# Antibody Fv design against a Mucilaginibacter response regulator

Target, a response regulator from Mucilaginibacter (possibly a single domain; residues carry no prefix): MIANPLNVLLIDDDFLNNYISTKFIQRYFTNSNITSCLNGKIAIDLLADNKAKQPEFNYDYIFLDLNMPVMNGWEFLDQYTFLKIDPTVKSNLFLLTSSIHKDDVSKASKYPLIKEFITKPLYSEKIMEIFNVAQLSDSN

Starting Fv (heavy chain H:, light chain L:, each numbered sequentially): VH: QVQLQQSGAELVRPGTSVKISCKASGYTFTSYDMGWVKQRPGHGLEWIGDIEPEDGETNYNEKFKGKATLTADTSSSTAYMQLSSLTSEDSAVYFCATIVGTNYYWGQGTTLTVSS VL: DIQMTQSSSSFSVSLGDRTTITCKASEDITRARAWFQQKPGNAPRLLISGAKFLNTGVPSRFSGSGSGKDYTLSITSLQTEDVATYYCQQAFGLPETFGGGTKLEIK

All structures and binding effects here were predicted by computation, not measured.

Step 1. H:Asp50Gly was predicted to be tolerated. In CDR-H2, the aspartate had formed a salt bridge with Lys84, whereas glycine made no lasting contact. That bridge appeared dispensable, perhaps because L:Glu96 also paired with Lys84. The starting design remained the parent.

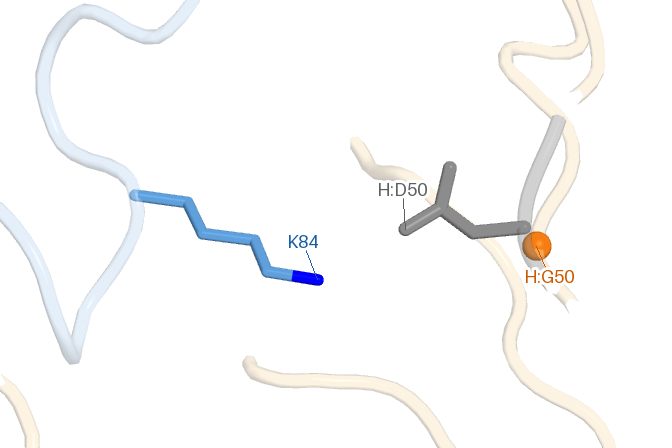
H:Asp50Gly beside Lys84, with the old side chain in gray, the new in orange and target residues in blue. Only one of the repeated predictions is pictured each time, with dashes for its possible hydrogen bonds; the text follows the consensus of the predictions, so the two can differ.

Step 2. H:Ser31Gly with L:Arg31Ala was also predicted to be tolerated. In CDR-H1, glycine only grazed Lys51 and Pro55, as serine had. In CDR-L1, alanine kept the arginine's packing against Asp78 and Tyr111 and added Thr81, suggesting that a long side chain was not essential there. L:Ala32 reached Thr81, while the backbone of L:Gly50 lost its hydrogen bond to Gln79. Neither change was kept.

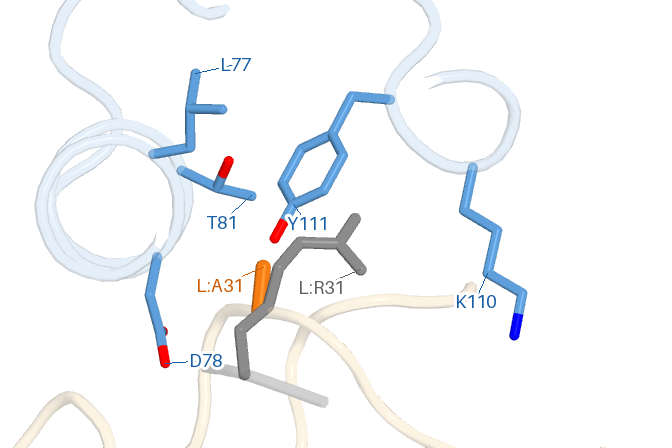
L:Arg31Ala with Asp78, Thr81 and Tyr111.

Step 3. The pair H:Ser31Ala and L:Phe53Trp was predicted to be advantageous and gave a new parent. Alanine settled against Pro55, a nonpolar ring that serine had hardly reached. In CDR-L2, tryptophan covered the same Met71, Glu75 and Gln79 as phenylalanine, and neighbouring L:Lys52 gained packing on Glu75. The larger ring may have covered this patch more fully, although either change could have supplied the benefit.

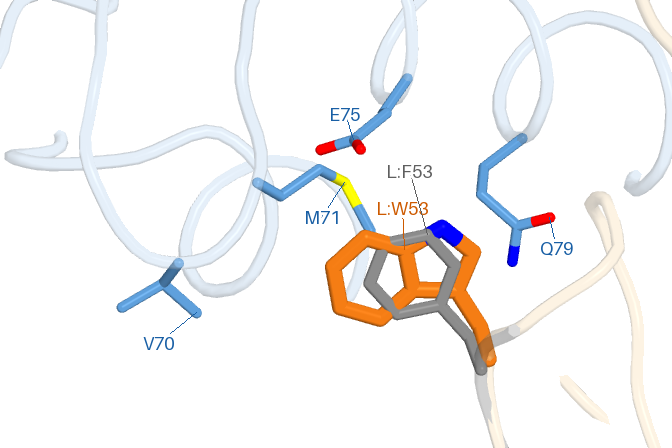
L:Phe53Trp with Val70, Met71, Glu75 and Gln79.

Step 4. Together, H:Tyr32Arg, H:Ile99Met and H:Gly101Pro were predicted to be damaging, and they were dropped. Tyrosine had packed on Lys51 and hydrogen-bonded to the backbone of Lys51 and Ala52; arginine bonded to the Lys84 backbone instead. In CDR-H3, methionine added Lys84 to isoleucine's contacts with Phe82 and Leu83, and proline met Ile85. H:Thr28 and H:Ala31 both left Pro55, so the loss of CDR-H1's hold may have outweighed the new contacts.

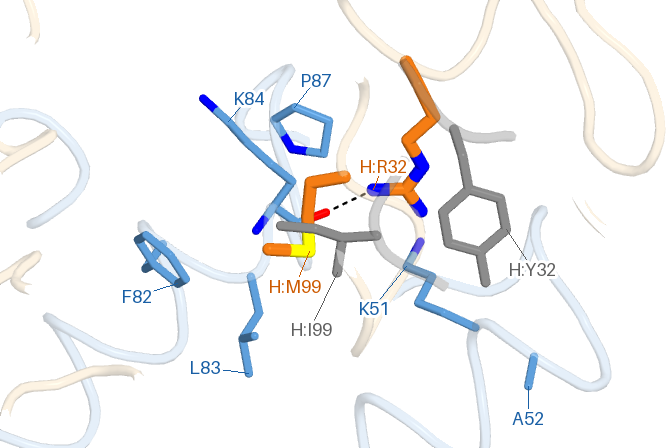
H:Tyr32Arg and H:Ile99Met with Lys51, Ala52, Phe82, Leu83 and Lys84.

Step 5. L:Arg31Leu, L:Arg33His and L:Ser49Asp were predicted to be severely damaging as a set, and the parent stood. In the parent, L:Arg31 packed on Thr81 and Tyr111, L:Arg33 formed a salt bridge with Asp78, and the framework residue L:Ser49 hydrogen-bonded to Gln79 while touching Phe82. The variant could not be placed reliably on the target. Removing two positive charges and adding a negative one near an acidic helix was a plausible cause.

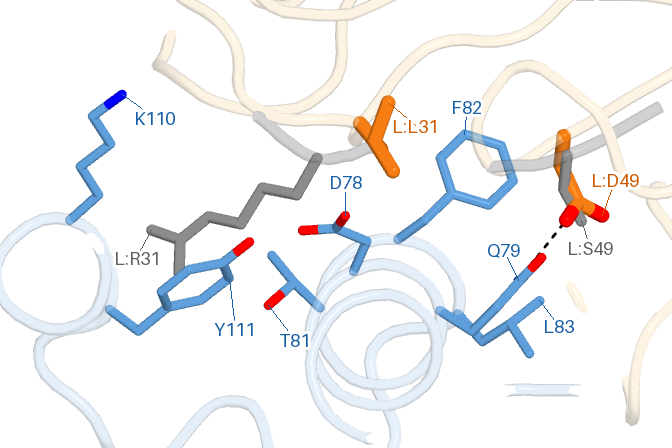
L:Arg31Leu and L:Ser49Asp with Asp78, Gln79, Thr81, Phe82 and Tyr111.

Step 6. Combining L:Trp53Tyr with L:Glu96Asp was predicted to be severely damaging, so both were discarded. Tyrosine retained the tryptophan's packing partners and added hydrogen bonds to Glu75 and the Val70 backbone. In CDR-L3, glutamate had only brushed Lys84 in this parent, and the shorter aspartate had no stable contact. These differences did not explain so large a loss.

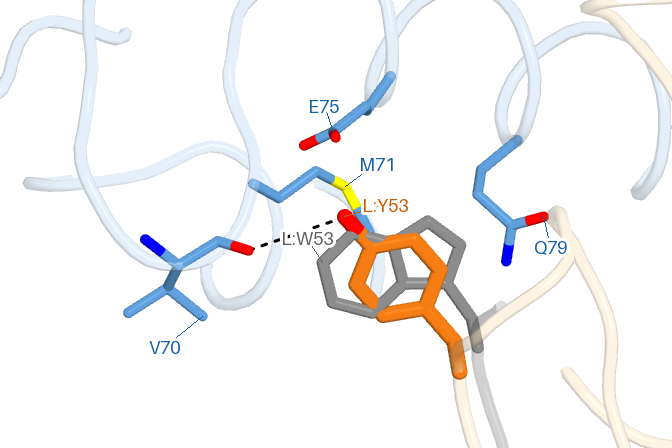
L:Trp53Tyr with Val70, Met71, Glu75 and Gln79.

Step 7. On its own, H:Gly101Leu was predicted to be damaging and was not kept. Glycine had lain at the fringe of Ala48 and Leu83. Leucine packed on Ala52, but H:Thr28 lost Pro55 and H:Tyr32 lost its hydrogen bond to the Lys51 backbone. The added bulk in CDR-H3 probably disturbed the seating of CDR-H1.

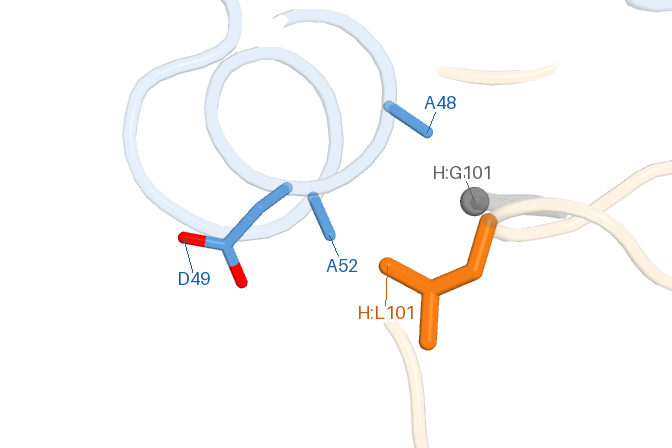
H:Gly101Leu with Ala48, Asp49 and Ala52.

Step 8. H:Gly101Leu, now paired with L:Trp53His, was predicted to be severely damaging, and the parent again stood. No dependable binding pose emerged. Since leucine alone had cost less, histidine apparently added to the harm, perhaps because its small, polar ring was a poor substitute for tryptophan over Met71, Glu75 and Gln79.

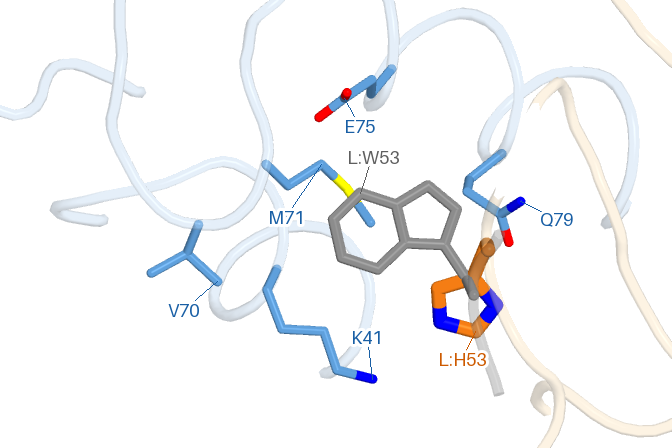
L:Trp53His with Val70, Met71, Glu75 and Gln79.

Step 9. H:Tyr32His and L:Phe92Tyr were jointly predicted to be advantageous and were carried forward. Histidine kept the packing on Lys51 but gave up tyrosine's backbone hydrogen bonds. In CDR-L3, phenylalanine had scarcely touched Lys110, whereas tyrosine, with its added hydroxyl, hydrogen-bonded to that residue's backbone. L:Ala32 also gained contact with Thr81. The new bond may have helped, but the two changes were not separated.

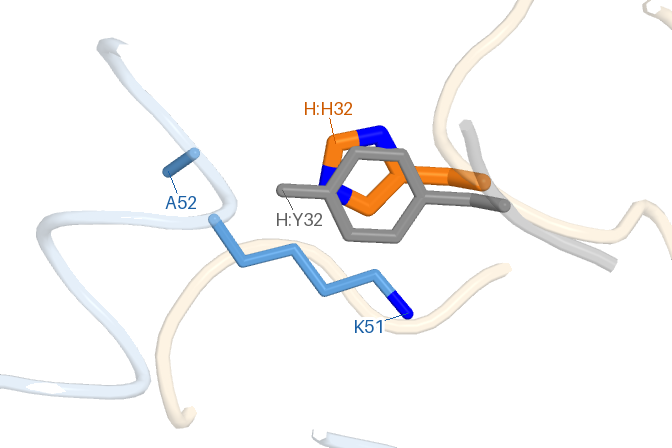
H:Tyr32His with Lys51 and Ala52.

Step 10. H:Glu52Ser with H:Ile99Phe was predicted to be severely damaging and was set aside. The CDR-H2 glutamate had made only marginal contact with Thr88, and serine made none that lasted. Isoleucine had rested on Leu83 and Lys84, while phenylalanine shifted to Phe82 and Leu83. H:Tyr104 and L:Leu46 both lost Phe82, suggesting that the new ring crowded its existing partners. A regained salt bridge between H:Asp50 and Lys84 did not compensate.

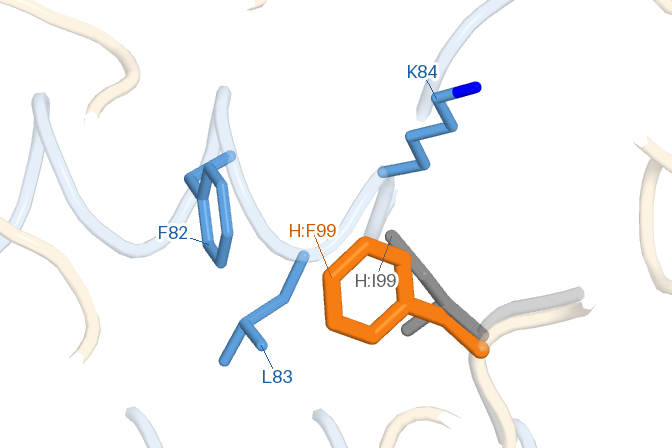
H:Ile99Phe with Phe82, Leu83 and Lys84.

Step 11. The CDR-L1 changes L:Arg31Lys and L:Ala32Asp were predicted to be damaging, leaving the parent unchanged. Lysine packed on Asp78, Thr81 and Tyr111 but lacked the hydrogen bond from the arginine's backbone to Asp78. Aspartate extended alanine's Thr81 contact to Phe82 and bonded to its backbone, while L:Tyr92 lost its bond to Lys110. Despite some new heavy-chain contacts, holding a carboxylate against a largely nonpolar surface may have been costly.

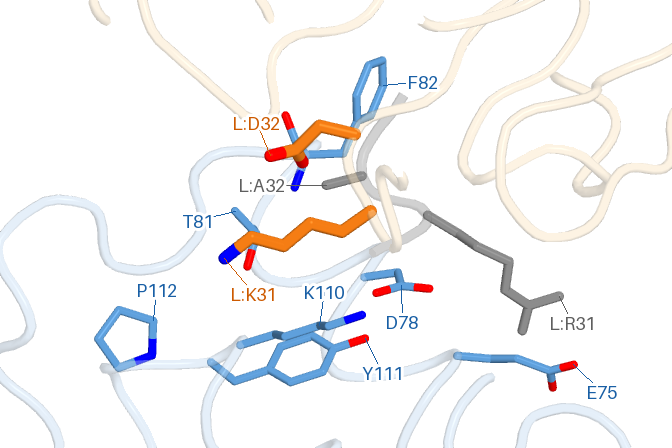
L:Arg31Lys and L:Ala32Asp with Asp78, Thr81, Phe82, Lys110 and Tyr111.

Step 12. L:Ala32Val alone was predicted to be advantageous and entered the parent. Alanine had reached only Thr81, whereas valine packed on Asp78, Thr81 and Phe82. Its branched, nonpolar side chain probably filled the space against this helix without the cost of burying a charge. H:Asp50 paired with Lys84 and the L:Asp28 backbone bonded to Lys110, though L:Lys52 lost its packing on Glu75.

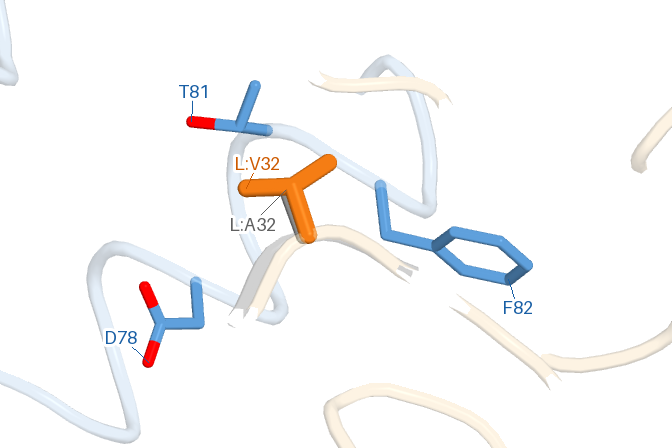
L:Ala32Val with Asp78, Thr81 and Phe82.

Step 13. The reversion H:His32Tyr, together with L:Asn55Ala, was predicted to be damaging and was not retained. Tyrosine packed on Lys51 as histidine had and recovered a hydrogen bond to the Ala52 backbone, and H:Ile99 gained Phe82. Neither residue at CDR-L2 position 55 held a contact with the target. The contacts thus left the loss unexplained.

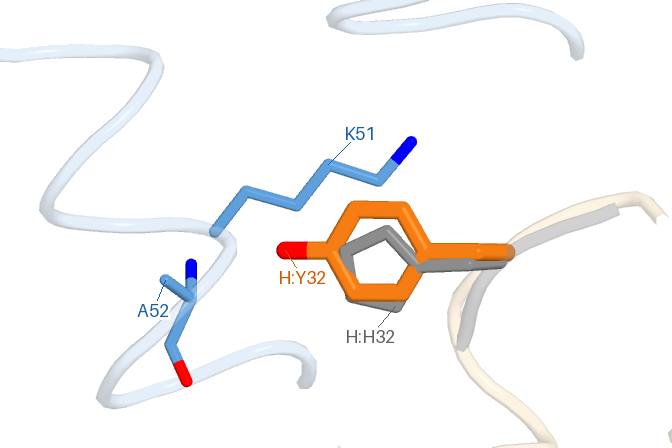
H:His32Tyr with Lys51 and Ala52.

Step 14. As a group, H:Glu52Asp, H:Thr102Asp and L:Arg33Phe were predicted to be advantageous, and they formed the next parent. Their own contacts offered no explanation: H:52 stayed clear of the target, L:33 still only skimmed Phe82, and H:Asp102 sat near the like-charged Asp45. The benefit may have been indirect, since H:Val100 gained packing on Ala52 and L:Thr30 a hydrogen bond to Asp78. L:Asp28 exchanged its backbone bond to Lys110 for packing, while L:Arg31 lost a salt bridge with Glu75 and L:Leu46 left Phe82.

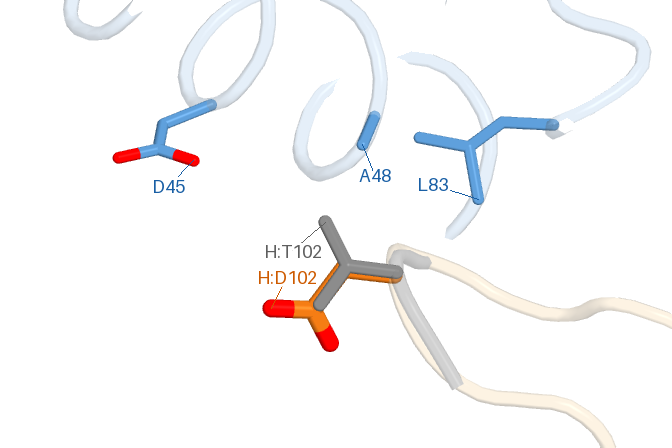
H:Thr102Asp with Asp45, Ala48 and Leu83.

Step 15. H:Ile99Thr plus L:Phe33Lys was predicted to be severely damaging, and neither was adopted. Threonine kept isoleucine's contact with Leu83 and bonded to its backbone, but no longer packed on Lys84. Lysine formed a salt bridge with Asp78. L:Leu46 returned to Phe82, but L:Ala91 left it and H:Val100 left Ala52. The new polar bonds seemingly could not make up for the lost nonpolar packing.

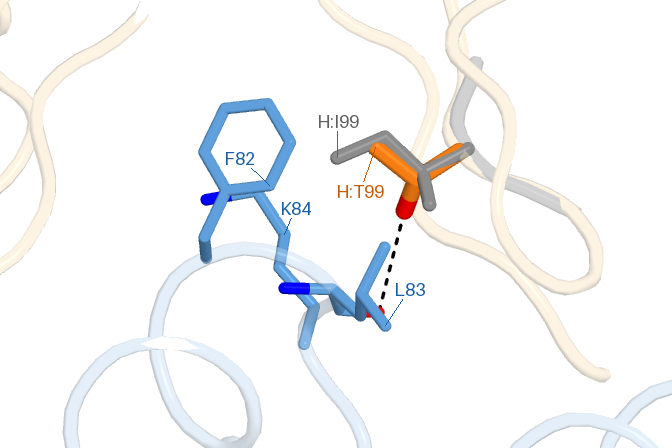
H:Ile99Thr with Phe82, Leu83 and Lys84.

Step 16. H:Ala31Trp with H:His32Ala was predicted to be damaging, and the parent was retained. Tryptophan spread over Ala52, Lys53 and Pro55, where alanine had touched only Pro55. However, removing the histidine ring ended its packing on Lys51, and H:Val100 lost Ala52. Broader coverage at H:31 apparently did not replace those contacts.

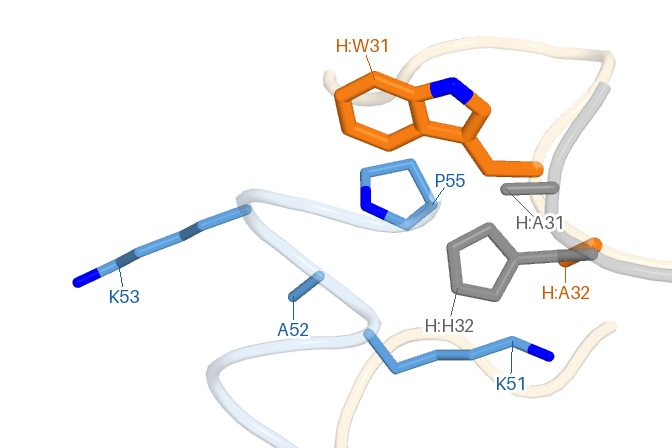
H:Ala31Trp and H:His32Ala with Lys51, Ala52, Lys53 and Pro55.

The best design overall came from step 14. It carried H:Ser31Ala, H:Tyr32His, H:Glu52Asp, H:Thr102Asp, L:Ala32Val, L:Arg33Phe, L:Phe53Trp and L:Phe92Tyr. It was predicted to be far better than the start, with a confidently modelled interface.

Final Fv: VH: QVQLQQSGAELVRPGTSVKISCKASGYTFTAHDMGWVKQRPGHGLEWIGDIDPEDGETNYNEKFKGKATLTADTSSSTAYMQLSSLTSEDSAVYFCATIVGDNYYWGQGTTLTVSS VL: DIQMTQSSSSFSVSLGDRTTITCKASEDITRVFAWFQQKPGNAPRLLISGAKWLNTGVPSRFSGSGSGKDYTLSITSLQTEDVATYYCQQAYGLPETFGGGTKLEIK

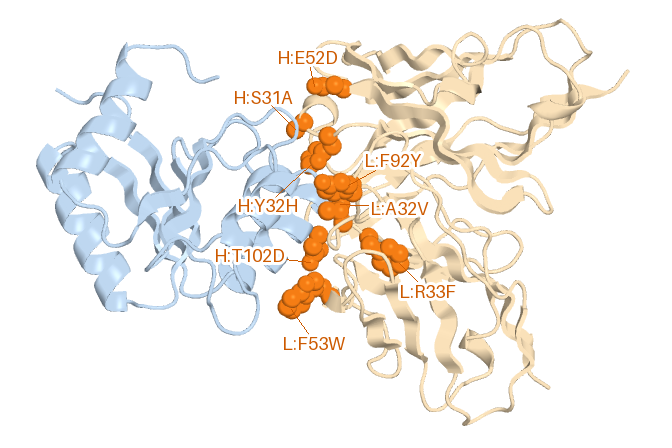
The whole final complex, with the target in pale blue, the binder in pale orange and side chains that differ from the start as orange spheres.

Against this target, the predictions favored close, mostly nonpolar packing along the stretch from Met71 to Lys84. Phe82 was central, surrounded by H:Tyr104, L:Val32, L:Ala34, L:Ser49 and L:Ala91. The clearest preference was for valine over alanine at L:32, the only gain traced to a single change. The favored designs also had isoleucine at H:99 against Leu83 and Lys84, and tryptophan at L:53 over Met71, Glu75 and Gln79. At one edge, a small H:Ala31 met Pro55 and the H:His32 ring met Lys51. Polar contacts completed the site: L:Ser49 and L:Gly50 with Gln79, L:Thr30 and L:Arg31 with Asp78, L:Lys52 with Glu75, L:Glu96 with Lys84, and L:Asp28 and L:Tyr92 with Lys110.

The predictions disfavored leucine in place of H:Gly101. On the weaker evidence of combined changes, they also disfavored replacing H:Ile99, smaller polar rings at L:53, aspartate at L:32 or L:49, and removing the ring at H:32. An added hydrogen bond or salt bridge was no guarantee of a predicted gain, particularly when existing packing was lost.